# Building a minibinder around a response regulator's tyrosine

A tyrosine on one of the target's helices sat at the heart of this site, touched by all three helices of a 63-residue minibinder. The target was a response regulator transcription factor from an unclassified Phenylobacterium, possibly just one domain of it.

Target: MSNPRPSRPTVIVVDDDDGLRTALRYSLEIEGFNVVTCASGESLLKLALPQTSACLVVDQVLPGISGIDALEVLRERQVDLPAIVITSSPDARLRARTRLADAYLIEKPLLNDLLTRAIRSLLFPSGGPARASANA

Starting binder: MSIEEAIRRFEKKSAEEQKREIKALAKYLDYVRAAGGGSSSRQVRVARELLKSFSKIYLERYQ

A model of the two together, with the target as the first chain:
Amino acid sequence: MSNPRPSRPTVIVVDDDDGLRTALRYSLEIEGFNVVTCASGESLLKLALPQTSACLVVDQVLPGISGIDALEVLRERQVDLPAIVITSSPDARLRARTRLADAYLIEKPLLNDLLTRAIRSLLFPSGGPARASANA
Amino acid sequence: MSIEEAIRRFEKKSAEEQKREIKALAKYLDYVRAAGGGSSSRQVRVARELLKSFSKIYLERYQ
Repeated sequence: MSNPRPSRPTVIVVDDDDGLRTALRYSLEIEGFNVVTCASGESLLKLALPQTSACLVVDQVLPGISGIDALEVLRERQVDLPAIVITSSPDARLRARTRLADAYLIEKPLLNDLLTRAIRSLLFPSGGPARASANA
Repeated sequence: MSIEEAIRRFEKKSAEEQKREIKALAKYLDYVRAAGGGSSSRQVRVARELLKSFSKIYLERYQ
């Protein structure tokens, strides 16, 4: 072992659309993340998830259980990983459920690098000089 | 992972997997174009660059 290797955070992408899943896998791997992909919510629920340094990116419209359904099950299991739900058609009910599940909601199409910035913000919360523990 | 490393991994895939990935990237780019035209997102730029490279590799394999 020459040098301690930096830990690469993991992004778990759940989307049944091969196009978006493939594009996200490549772009996020190039941005320096480890990427795990699933095509369904059921597959996500069977996955051995990292406990830290990971972020969930879950499409709302999936075959079988929806993205928010899967996320709610994970929260019941005490999986507290940062999470982003992506959707083409957000509505008030989905916004409320996503907030209660302690997750972000991002509307498709994914423009202006919003998804990547959200992932980095969730995985690397720098907070700057106003850190809560530093409490003036 | 670099784009060069992604290309190297693609070169090792079967013809069926290569075709599937090219089709997936093309479908994604068609969707993005239909949804709003050009895009500045990194996901779109990477997908476009990879589709170009992957398509070239695949066509050369058929020669």

Every structure and outcome here was computed, and none was confirmed by experiment. That tyrosine was target Y26, and the site extended to the target's loop from K108 to D113. Each design was made from the incumbent, the best so far, and compared with it.

## A to G at position 6, L to A at position 25

Binder A6 rested against target Y26, and binder L25 against target T22 and A23. With these mutations, predicted binding came out weaker than for the incumbent. No reliable pose emerged. Both mutations removed nonpolar surface, and glycine can loosen a helix, so either might have been responsible.

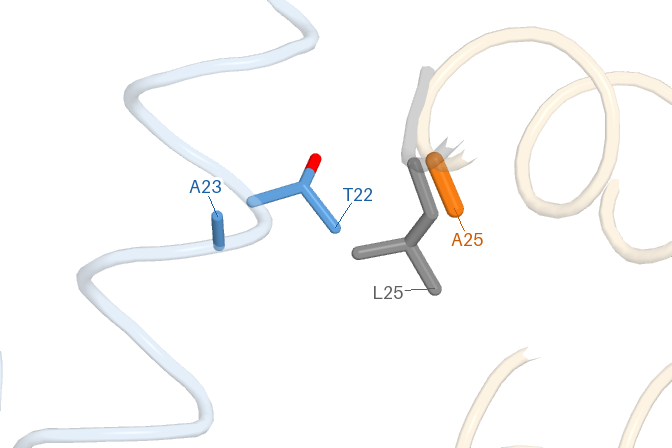
L to A at position 25 by target T22 and A23, overlaid on the earlier pose, with the old side chain gray, the new one orange and the target blue. Only one of the repeated predictions is pictured each time, with dashes for its possible hydrogen bonds; only those that persist from model to model count as bonds in the text.

## I to W at position 3, R to Y at position 42

Binder I3 touched target I30. Binder R42 formed a salt bridge with target E31 and a backbone hydrogen bond to target D113. The pair's predicted effect was unfavorable, and the binder's placement was uncertain. Either ring may have been too bulky.

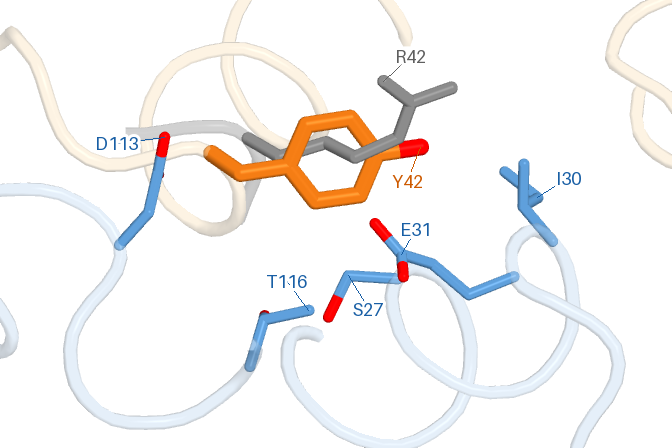
R to Y at position 42, near target E31 and D113.

## R to H at position 20

Binder R20 made a salt bridge with target D18. Next to the incumbent, the histidine design was predicted to be weaker, with no dependable pose. Histidine, shorter and mostly uncharged, probably could not maintain that pairing.

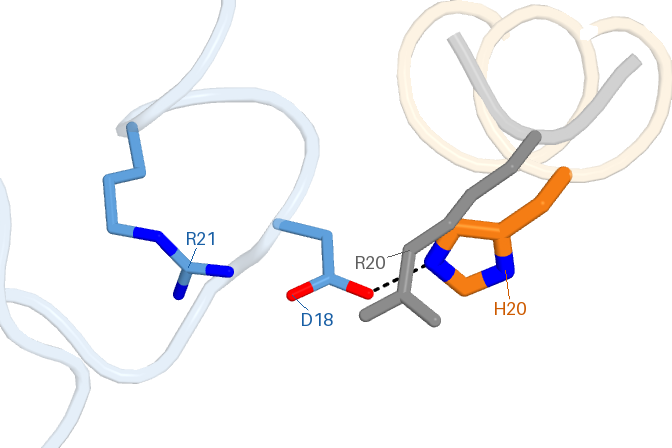
R to H at position 20, near target D18 and R21.

## M to L at position 1, E to K at position 21

Binder M1 lay against target E29, their backbones hydrogen-bonded. Binder E21 touched and hydrogen-bonded to target Y26. This design was expected to bind more loosely, and its position was unresolved. The charge reversal near target R25 was a plausible cause, though not separable from the leucine.

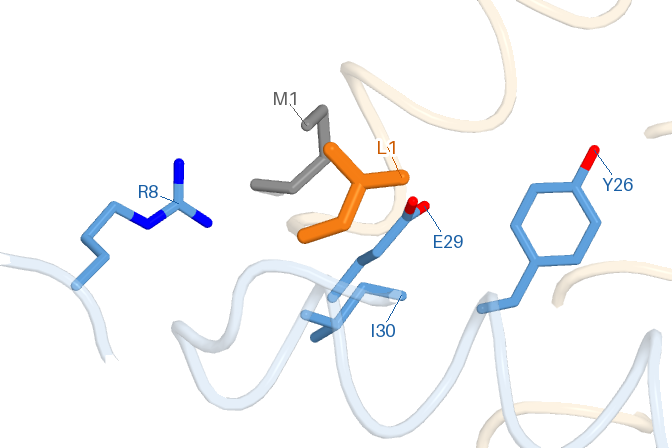
M to L at position 1 by target Y26 and E29, overlaid on the earlier pose.

## A to E at position 35

Binder A35 sat against target P109. For predicted binding, glutamate was detrimental. The complex could not be modelled confidently, perhaps because a larger, charged group suited proline's nonpolar ring poorly.

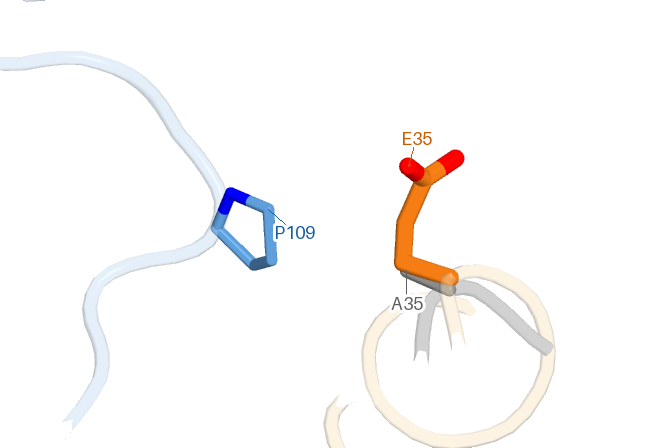
A to E at position 35 by target P109, overlaid on the earlier pose.

## L to F at position 25

Binder L25 covered target T22 and A23. Against the incumbent, phenylalanine likely lost on binding, and no convincing pose appeared. Together with the earlier alanine design, this hinted that the spot needed a side chain of about leucine's size.

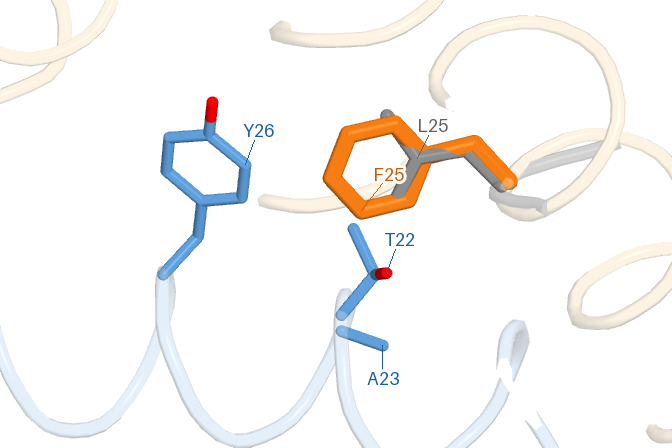
L to F at position 25 by target T22, A23 and Y26, overlaid on the earlier pose.

## A to G at position 6, R to E at position 9

Binder A6 contacted target Y26, while binder R9 only grazed target E29. Computed binding came out weaker, without a trustworthy pose. Glycine might have destabilized the first helix, or the new glutamate might have repelled target E29.

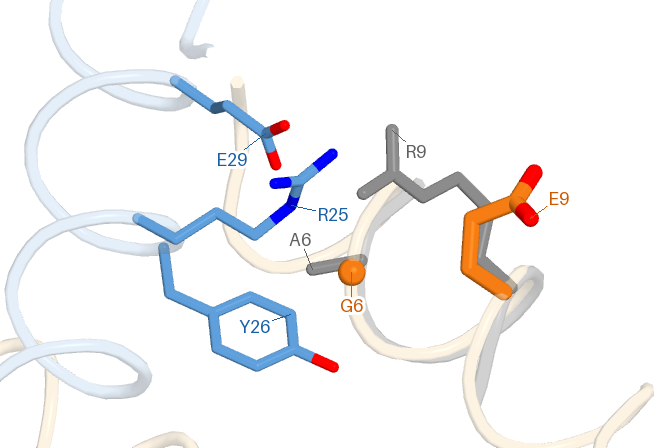
A to G at position 6 and R to E at position 9 by target Y26 and E29, overlaid on the earlier pose.

## L to F at position 25, V to E at position 46

Binder L25 met target T22 and A23, and binder V46 brushed target I30. The modelled effect was unfavorable, and the pose uncertain. Phenylalanine had already fared worse alone, so this revealed little about the glutamate.

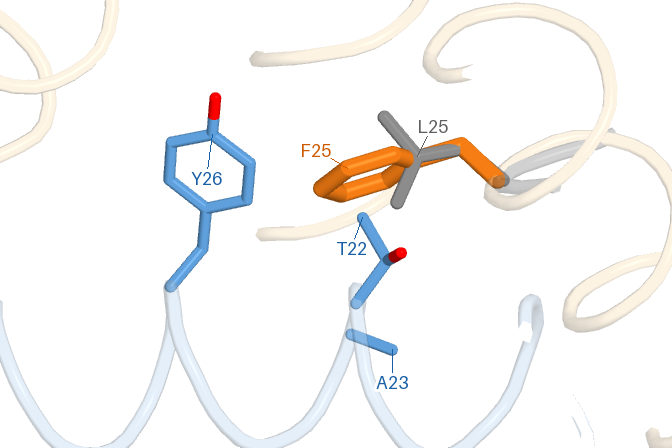
L to F at position 25 by target T22 and A23, overlaid on the earlier pose.

## Q to Y at position 43

Binder Q43 lay against target L24 and S27 and hydrogen-bonded to target T116. Predicted binding was far stronger with tyrosine, and this design became the incumbent.

Y43 kept those contacts, reached target L110 and L115, and added a hydrogen bond to the backbone of target T116. The ring apparently filled a leucine-lined hollow while its hydroxyl satisfied a polar partner, a combination well suited to tyrosine.

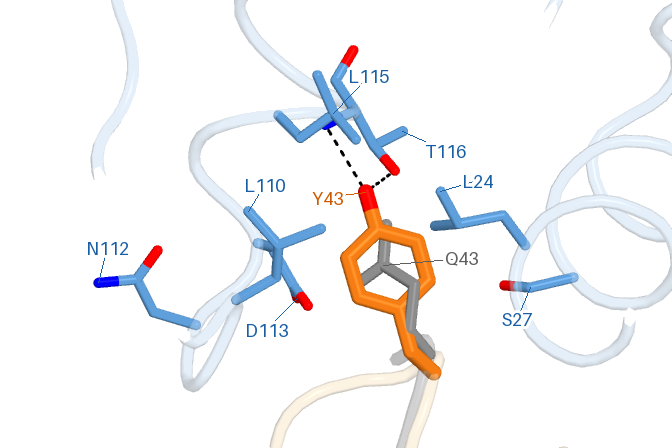
Q to Y at position 43, among target L24, S27, L110, L115 and T116.

## M to L at position 1, F to M at position 54

Binder M1 touched target E29 and bonded to its backbone, and binder F54 leaned on target Y26. This design was predicted to bind far more loosely.

Both replacements still touched the same partners, but the backbone hydrogen bond disappeared. Elsewhere, binder K27 lost its salt bridge with target D17, and binder S41 its contact with target N112. The whole binder may have shifted, through either mutation.

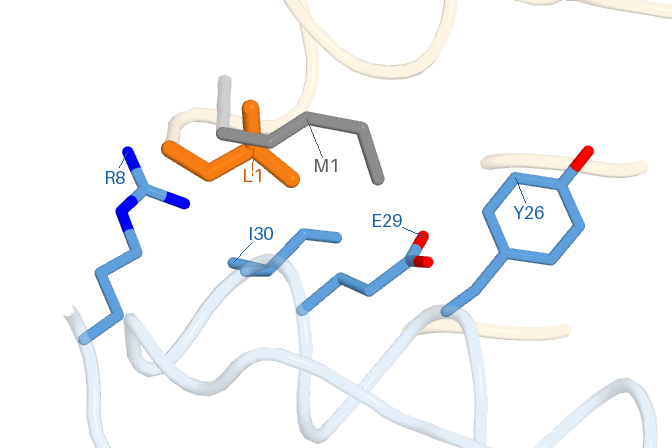
M to L at position 1, near target Y26, E29 and I30.

## R to T at position 42, V to A at position 44

Binder R42 now formed salt bridges with target E31 and D113, plus its backbone hydrogen bond to the latter. Binder V44 had no persistent target contact. The pair was beneficial for predicted binding and was carried forward.

T42 gave up the salt bridges but kept the backbone bond and added a side-chain hydrogen bond to target D113. A44 stayed clear of the target, and binder V46 lost contact with target S27. A compact polar residue may have fitted this loop better than arginine or tyrosine, though the alanine could have contributed.

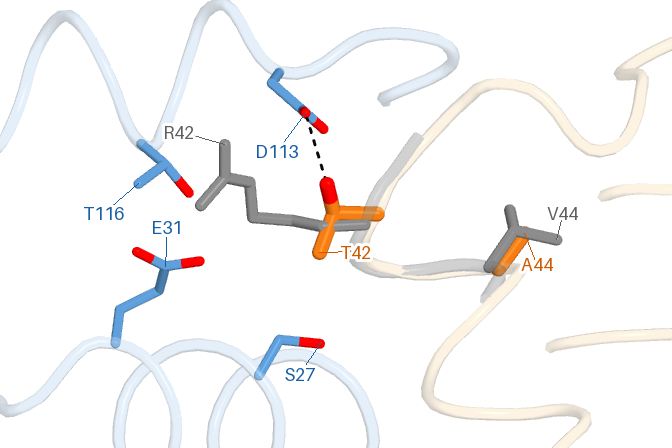
R to T at position 42 and V to A at position 44, with target E31, D113 and T116.

## V to A at position 32

Binder V32 made only glancing contact with target L111. Alanine likely lost to the incumbent on binding, by a wide margin, and gave no reliable pose. So faint a contact did not explain this; valine may have supported the binder's own fold.

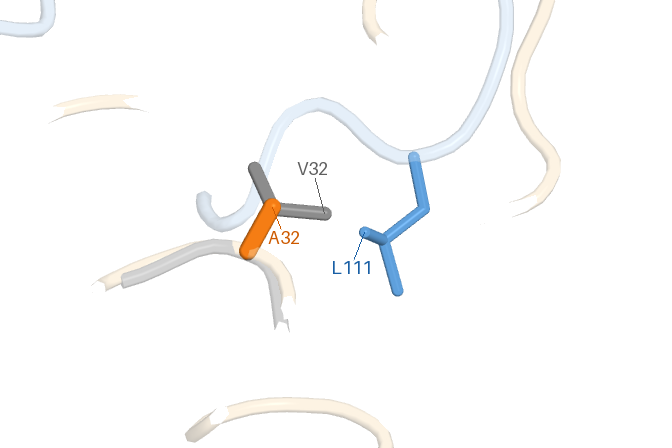
V to A at position 32 by target L111, overlaid on the earlier pose.

## A to E at position 15, A to S at position 47

Neither binder alanine consistently touched the target. With both mutations, predicted binding came out stronger, making this the new incumbent. E15 remained out of contact and S47 just skimmed target A23, so the contacts left the gain unexplained.

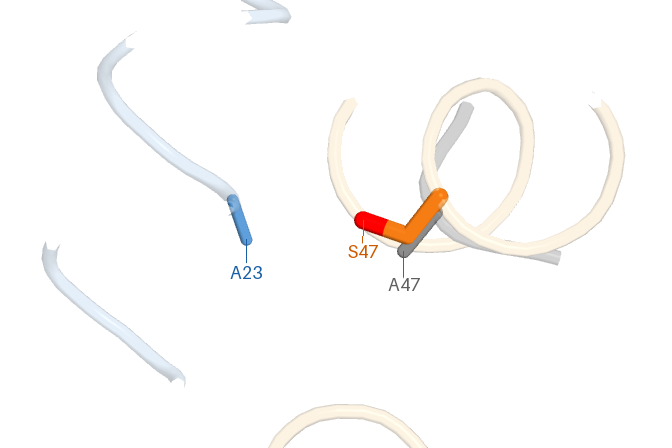
A to S at position 47, near target A23.

## E to L at position 21

Binder E21 touched and hydrogen-bonded to target Y26, and by now also formed a salt bridge with target R25. Leucine's predicted effect was strongly unfavorable, leaving the pose in doubt. Like lysine earlier, it lacked the carboxylate that could presumably serve both partners.

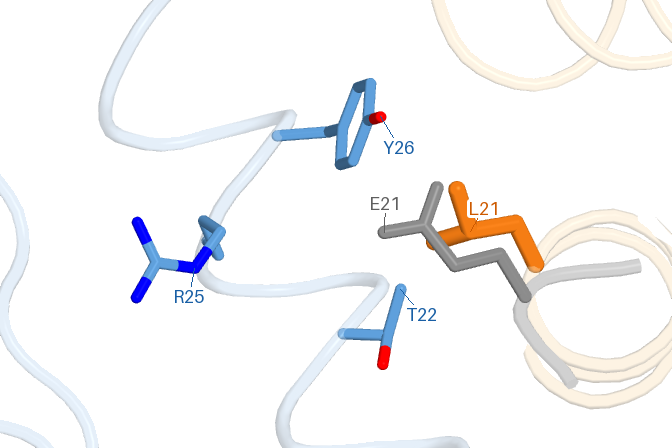
E to L at position 21, near target R25 and Y26.

## K to L at position 27, F to L at position 54

Binder K27 paired with target D17, and binder F54 pressed against target Y26. Relative to the incumbent, computed binding was far weaker, with no settled pose. Losing the charge, the aromatic ring or both could have been the cause.

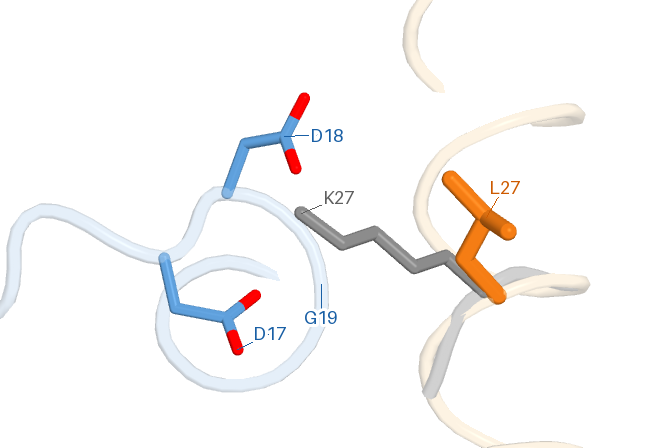
K to L at position 27 by target D17, overlaid on the earlier pose.

## L to D at position 50

Binder L50 nestled against target Y26. The aspartate design was expected to bind much more loosely and could not be placed reliably. Burying a charge against the ring probably cost more than the interface could repay.

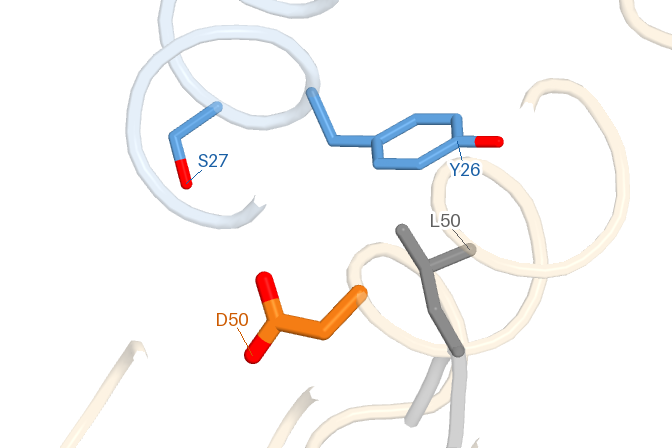
L to D at position 50 by target Y26 and S27, overlaid on the earlier pose.

## Y to V at position 43, L to Y at position 50

Binder Y43 contacted target L24, S27 and L110 and hydrogen-bonded to target T116, while binder L50 touched target Y26. The pair was detrimental to predicted binding.

V43 touched target A23, L24 and S27 but lost L110 and the hydrogen bonds. Y50 kept target Y26 and reached I30. Binder R9 gained a salt bridge with target E29 and binder V46 regained target S27, while binder M1 left target Y26. Given the earlier gain from Y43, its removal was the likelier cause, though not isolated.

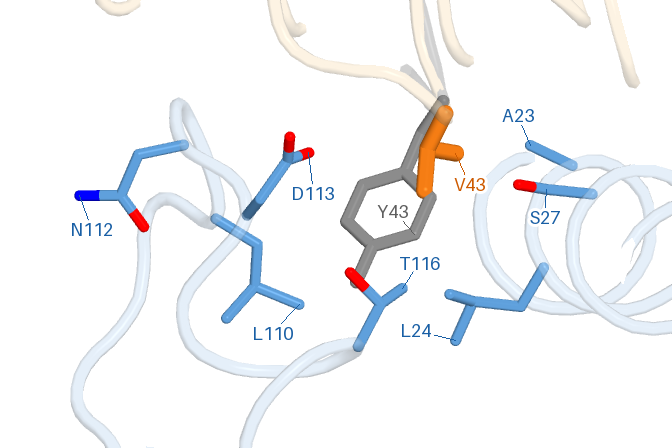
Y to V at position 43, near target L24, S27, L110 and T116.

## What this target wants from a binder

The best design carried E15, T42, Y43, A44 and S47, and was predicted to bind far better than the start, with a confidently modelled interface.

Final binder: MSIEEAIRRFEKKSEEEQKREIKALAKYLDYVRAAGGGSSSTYARVSRELLKSFSKIYLERYQ

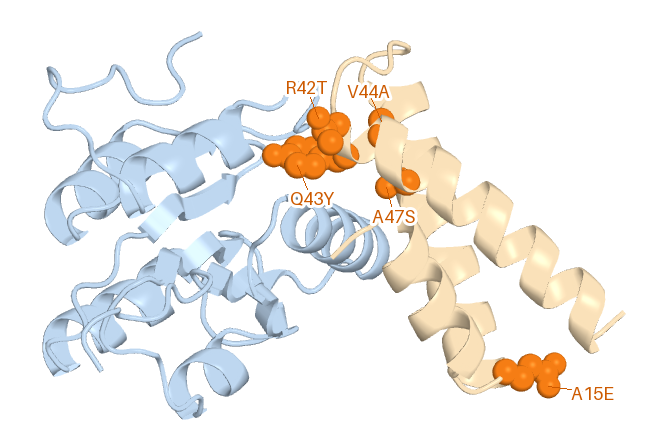
The final complex, with the target pale blue, the binder pale orange and the mutated side chains as orange spheres.

Above all, the predictions favored tyrosine at binder position 43, its ring among the target's leucines and its hydroxyl at target T116. Next door, a short hydrogen-bonding threonine at 42 suited target D113, although it arrived together with A44.

Around target Y26, they favored an acidic side chain at binder position 21 and a nonpolar one at 50. Elsewhere on the binder, they favored leucine at 25, valine at 32 and alanine at 35. Binder M1, I3, A6, K27 and F54 looked worth keeping, on the weaker evidence of paired mutations. Arginine beat histidine at 20, though its salt bridge was absent from the final model.

The predictions argued against acidic side chains facing target Y26 from position 50 or target P109 from position 35, against extra bulk at 25, and against assuming that a residue with little target contact is free to change.